Student: The target is a DUF2007 domain-containing protein from Brevibacillus, with this sequence: MLENKSVYYVTSWDDAAVYTRALEAMNIPHAVESPGSPLDLSEGQLAIVLPHLPARTHSKVRELFQGEGERYPD

The starting minibinder is: QIRRYFRQMRRAFRRLRRKYGGKSERIKRLLYILQLALDNFEEEDYEDSEEARETMRSAFEILMEIAKEAGGKNPEEFLDLFSEN

Predicted starting complex, target first:
Amino acid sequence: MLENKSVYYVTSWDDAAVYTRALEAMNIPHAVESPGSPLDLSEGQLAIVLPHLPARTHSKVRELFQGEGERYPD
Amino acid sequence: QIRRYFRQMRRAFRRLRRKYGGKSERIKRLLYILQLALDNFEEEDYEDSEEARETMRSAFEILMEIAKEAGGKNPEEFLDLFSEN
């Protein structure tokens, strides 16, 4: 279970596998969440959830996803 | 040795990019993602360790996904990319 969830990125099922492999290859902690609680995702979508990360590591995540992501809800 | 394997991965990446880089937007993105993973591995300058091996294994799985997307149905066809120049 991922502690201190901070941001998430919505992606397709196909792309999620590749993003998770890249995060593993970069040794970046993450979790994958399917549609349902707490995130309101559509069918065919997954969320890749990241904890609060040091600035350098966060920059790698932004580069990987080419974007800022969404703030994880409380 | 982990460095030799890394060089083989970088070679395979370049061959995939040259051969399939223009085939689709998804393949272009997968190649970009693999490039980021390989660049990170090089930057971190891993010694041969369990962590380094796991990291490279994950990168290899991305490379396998590119081969699959490019029309390969059998992972063994992909392994021929590592055989000879």

Tutor: All structures and outcomes here are computed predictions, with no binding measurements behind them.

Student: Binder R29 forms a salt bridge with target D15 and a hydrogen bond with target Y19, while binder L30 rests against target V18. What do R29->A and L30->F do together?

Tutor: The modelled interface deteriorates sharply, and both mutations are dropped. The binder can no longer be placed reliably. Losing arginine's polar contacts is a plausible cause, but this variant cannot separate the two changes.

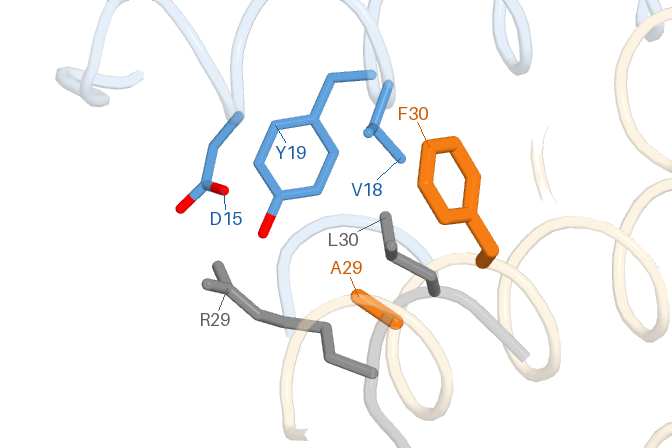
Binder R29->A and L30->F, with old side chains gray, new ones orange, and target D15, V18 and Y19 blue. In every panel, a dashed line is a polar contact in that particular model; the discussion ignores those that don't recur across predictions.

Student: What about A37->V? The alanine only grazes target A25 and M26.

Tutor: It gives a predicted gain, and this variant becomes the parent sequence for further mutations. Valine sits against target A22 and A25, probably filling space that alanine leaves empty.

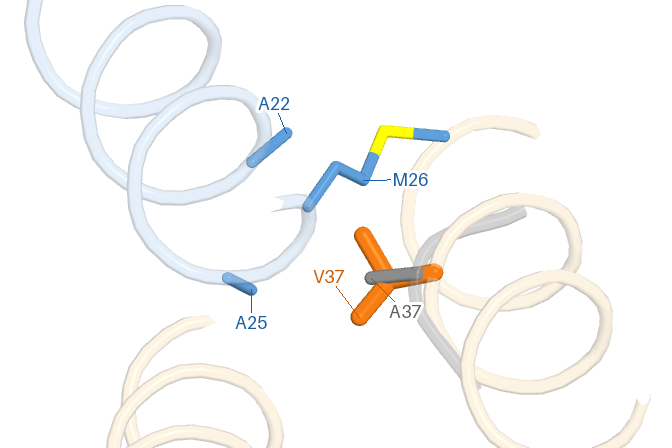
Binder A37->V beside target A22, A25 and M26.

Student: Binder L36 lies against target E63 and L64. How does L36->V fare?

Tutor: The modelled interface improves, so V36 is kept. It retains both contacts and adds target M26, while binder N40 settles against target K60 and binder V37 loses target A25. The shorter side chain may let the helix sit more snugly.

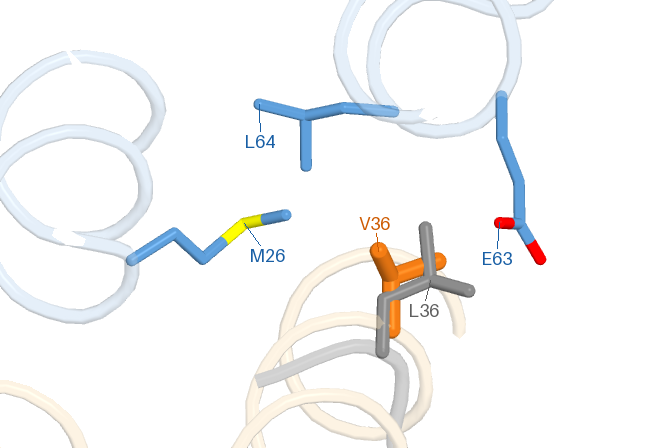
Binder L36->V beside target M26, E63 and L64.

Student: And L30->F alone, replacing the leucine that touches target V18?

Tutor: The prediction is essentially unchanged, so L30 stays. Phenylalanine reaches target D15 as well as V18, to no benefit. That points to R29->A as the cause of the earlier loss, although the parent sequence has since changed.

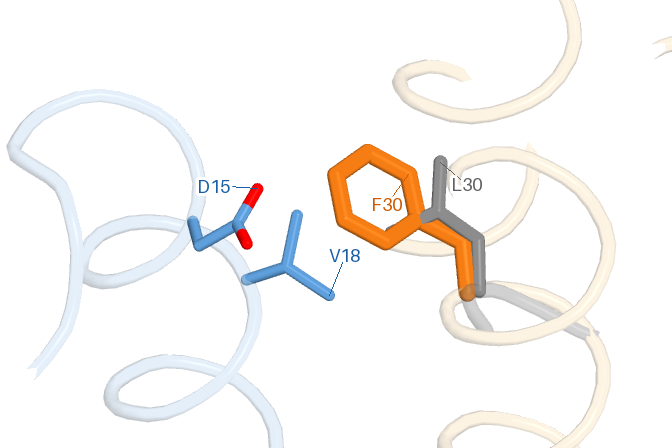
Binder L30->F near target D15 and V18.

Student: Binder Y32 touches target Q66 and hydrogen-bonds to the backbone of target E63. Binder G72, in a loop, has no lasting target contact. What follows from Y32->N with G72->V?

Tutor: The calculation favors the pair, and both join the parent sequence. Asparagine keeps those contacts and adds a hydrogen bond to the backbone of target L64, while V72 stays off the target. Other contacts shift too, including a new salt bridge from binder E43 to target K60. A compact amide may suit the exposed backbone where this target helix ends, but neither mutation is tested alone.

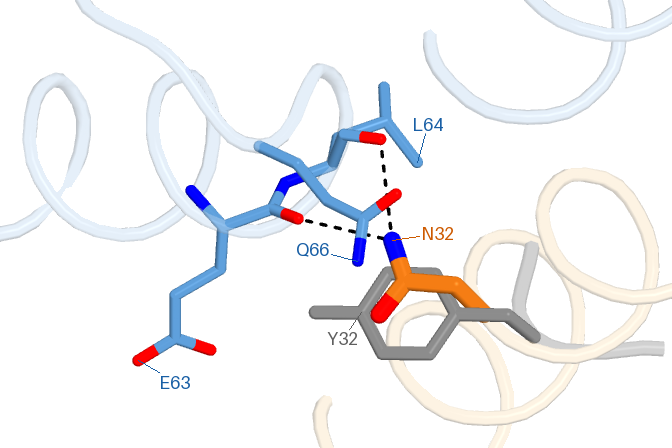
Binder Y32->N beside target E63, L64 and Q66.

Student: Binder S58 now touches target R21. What does S58->A do?

Tutor: The modelled interface holds level, and serine stays. Alanine also touches target R21, suggesting that the hydroxyl is dispensable.

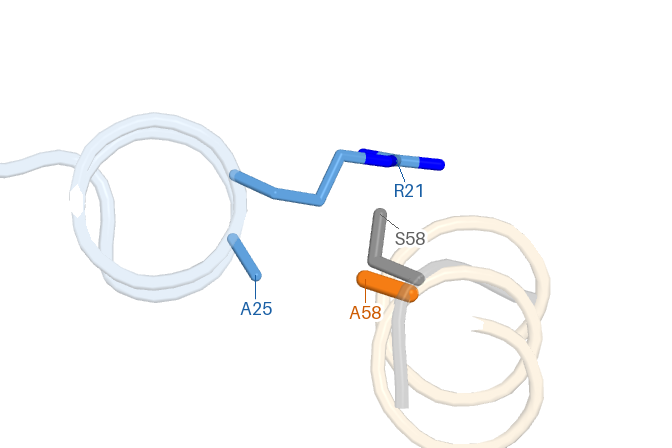
Binder S58->A near target R21 and A25.

Student: How about R3->E with L30->Y? Binder R3 has no persistent target partner, and L30 meets target V18.

Tutor: There is no clear predicted gain or loss, so neither is kept. Tyrosine touches target V18 and D15 and hydrogen-bonds to the latter, while E3 finds no partner. Binder E44 loses its salt bridge to target R56.

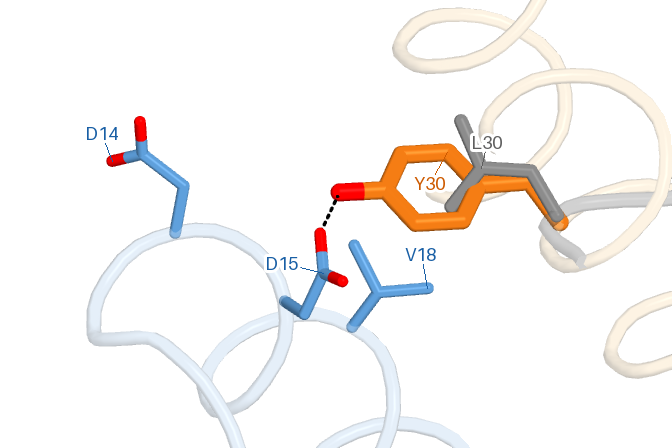
Binder L30->Y near target D14, D15 and V18.

Student: What if L30->Y is the only mutation at that contact with target V18?

Tutor: The calculation is again indifferent, and leucine remains. The hydrogen bond to target D15 returns, but it may only repay the cost of taking both polar groups away from water.

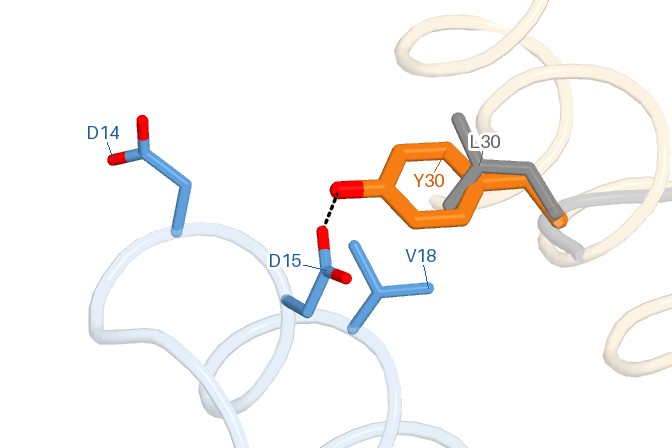
Binder L30->Y with target D14, D15 and V18.

Student: Binder R57 makes no sustained contact with the target. What happens with R57->S?

Tutor: The prediction hardly moves, and R57 is retained. Serine also stays clear of the target. The salt bridge from binder E44 to target R56 disappears again, apparently at little cost.

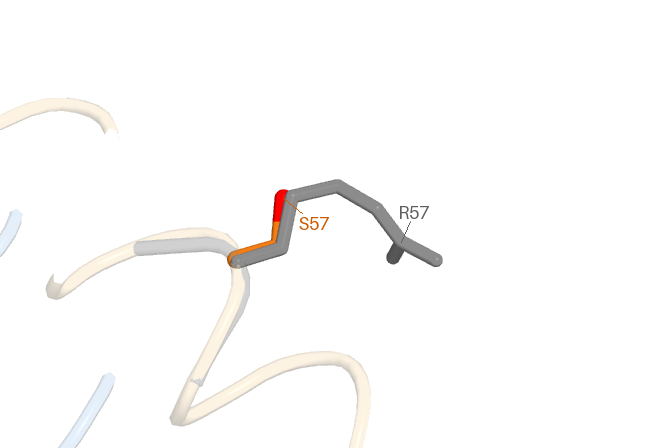
Binder R57->S, with no target residue close enough to draw.

Student: And L30->Y with D39->K? The leucine touches target V18, while the aspartate has no regular target partner.

Tutor: This variant comes out even with the parent sequence and is set aside. Tyrosine bonds to target D15 again, and K39 forms a salt bridge with target E63, but binder E43 loses its bridge to target K60. One charge pair may simply offset another.

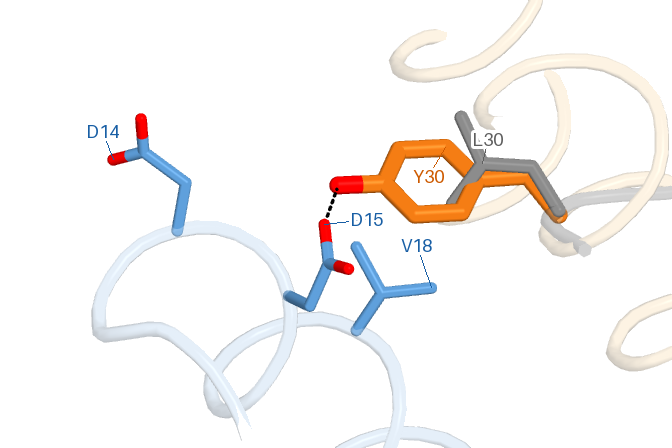
Binder L30->Y alongside target D14, D15 and V18.

Student: Binder E54 has no stable target contact in the parent sequence. What does E54->R do?

Tutor: The charge reversal is neutral in the calculation and is not adopted. Arginine does not engage the target either, which probably explains the tolerance.

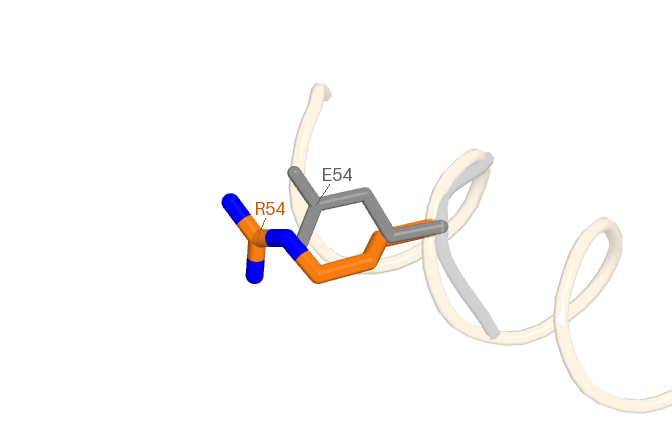
Binder E54->R, with no target residue near enough to show.

Student: Binder E61 lies against target R21 and forms a salt bridge with it. How does E61->D compare?

Tutor: The modelled interface is about as good, and E61 stays. Aspartate preserves both interactions, so a shorter acid seems sufficient to reach the flexible arginine.

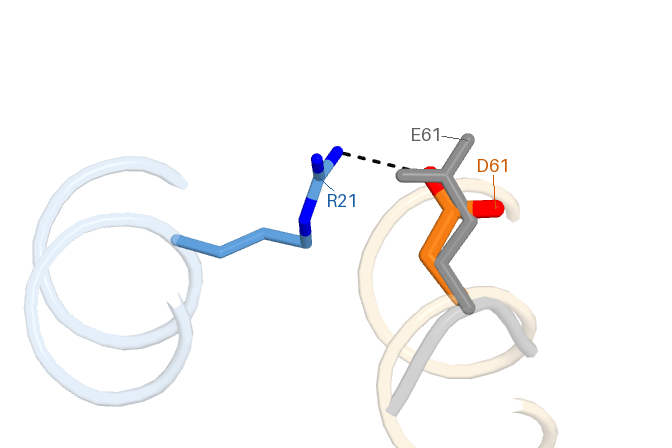
Binder E61->D beside target R21.

Student: What about I27->V, where the isoleucine has no consistent contact with the target?

Tutor: It makes little predicted difference and is left out. Valine also stays out of the interface, so the missing methyl group probably matters little.

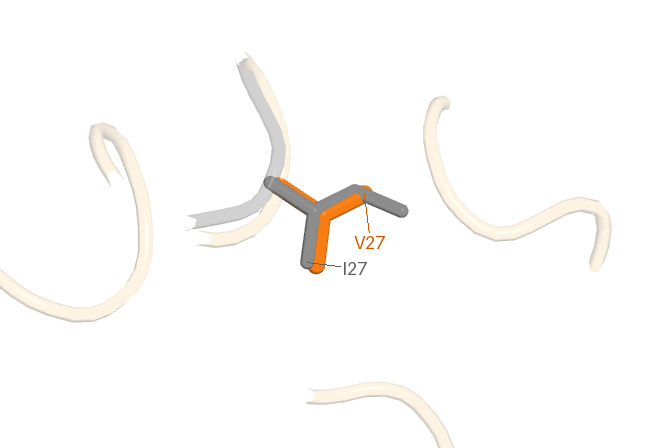
Binder I27->V, with no target residue within drawing range.

Student: Binder I33 nestles among target V18, Y19 and L64, and binder I62 touches target V18 and A22. What comes of I33->L with I62->E?

Tutor: A large predicted loss, so both isoleucines remain. Leucine keeps the old contacts and adds target A22. Glutamate gives up the nonpolar contacts for a salt bridge with target R21, and lies near the like-charged target E24. That exchange looks like the costlier one, but the two mutations are not separated.

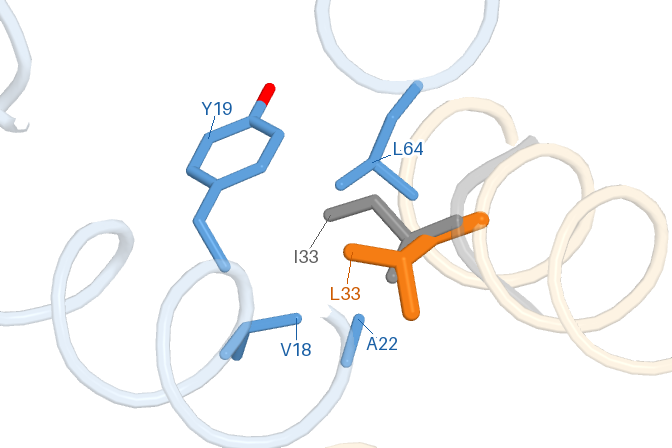
Binder I33->L among target V18, Y19, A22 and L64.

Student: And I33->Y, at that same contact with target V18, Y19 and L64?

Tutor: The calculation strongly disfavors it, and it is discarded. No dependable bound arrangement emerges, so there are no new contacts to inspect. Tyrosine is probably too bulky or too polar for this patch.

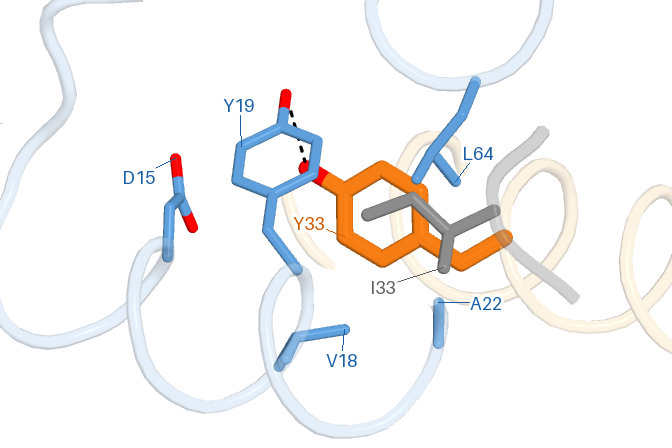
Binder I33->Y with target D15, V18, Y19, A22 and L64.

Student: Suppose L30->Y and S58->A are combined, where the old residues touch target V18 and R21 respectively?

Tutor: The modelled interface neither improves nor deteriorates appreciably, and the parent sequence stands. Tyrosine bonds to target D15 and alanine touches target R21, as each does alone, with no sign of cooperation.

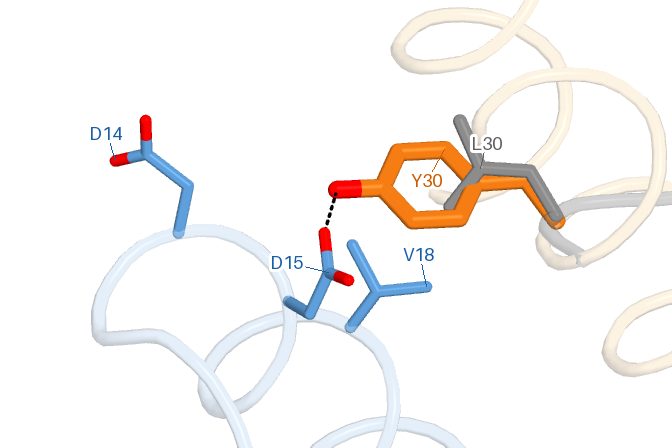
Binder L30->Y next to target D14, D15 and V18.

Student: Binder R29 has a salt bridge to target D15, and binder E61 has one to target R21. What about R29->E with E61->D?

Tutor: The predicted loss is large, and neither is carried forward. D61 keeps its bridge, while E29 hydrogen-bonds to target Y19 but puts negative charge beside target D15. Since E61->D alone is neutral, the likely cause is attraction turning into repulsion at position 29.

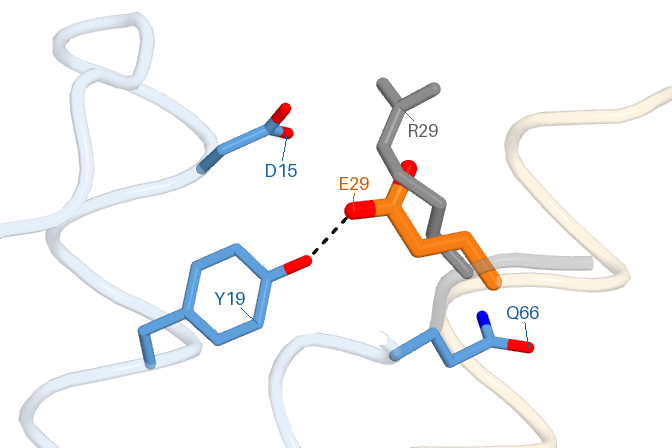
Binder R29->E near target D15, Y19 and Q66.

Student: Binder V36 touches target M26, E63 and L64. How does V36->W fare?

Tutor: The modelled interface deteriorates, so valine stays. Tryptophan adds contacts with target A22, I28 and K60, including a hydrogen bond to the K60 backbone. However, binder N32 loses its hydrogen bonds to the target backbone and its contact with target Q66. The large ring may wedge that part of the binder away.

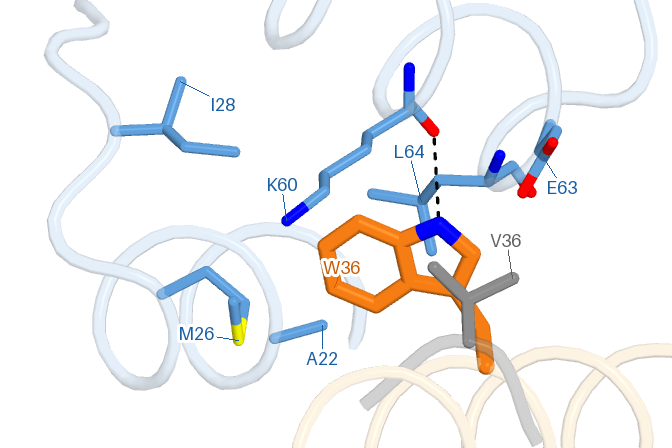
Binder V36->W among target A22, M26, I28, K60, E63 and L64.

Student: Which design is best overall?

Tutor: The one carrying A37->V, L36->V, Y32->N and G72->V. It shows a large predicted gain over the start, and its interface is modelled with confidence. Its sequence is: QIRRYFRQMRRAFRRLRRKYGGKSERIKRLLNILQVVLDNFEEEDYEDSEEARETMRSAFEILMEIAKEAGVKNPEEFLDLFSEN

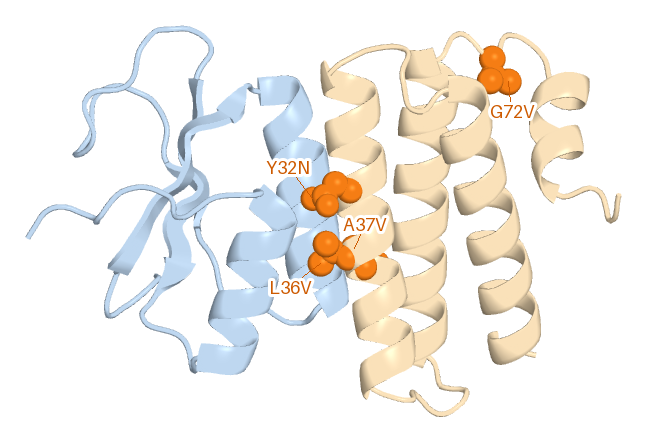
The final complex, with the target pale blue, the binder pale orange, and side chains that differ from the start as orange spheres.

Student: So what does this target want from a binder?

Tutor: The predictions favor a closely fitted nonpolar center. Binder I33, V36 and V37 on the second helix, with I62 on the third, cover target V18, Y19, A22, M26 and L64. Valine does better than alanine at 37, and better than leucine or tryptophan at 36, so fit seems to matter more than bulk.

Around that center, the favored design matches the target's charges. Binder R26 and R29 face target D15, binder E43 and E44 face target R56 and K60, and either acid at binder position 61 pairs with target R21. Of these, R29 has the strongest support from the mutations. Binder N32 bonds to the target backbone, though its predicted gain is shared with G72->V.

The calculation disfavors large aromatic residues at binder positions 33 and 36. Paired mutations also suggest keeping the positive charge at 29 and avoiding an acid at 62. Positions 30 and 58 tolerate the changes tried, but extra polar contacts from 30 or 39 bring no predicted gain.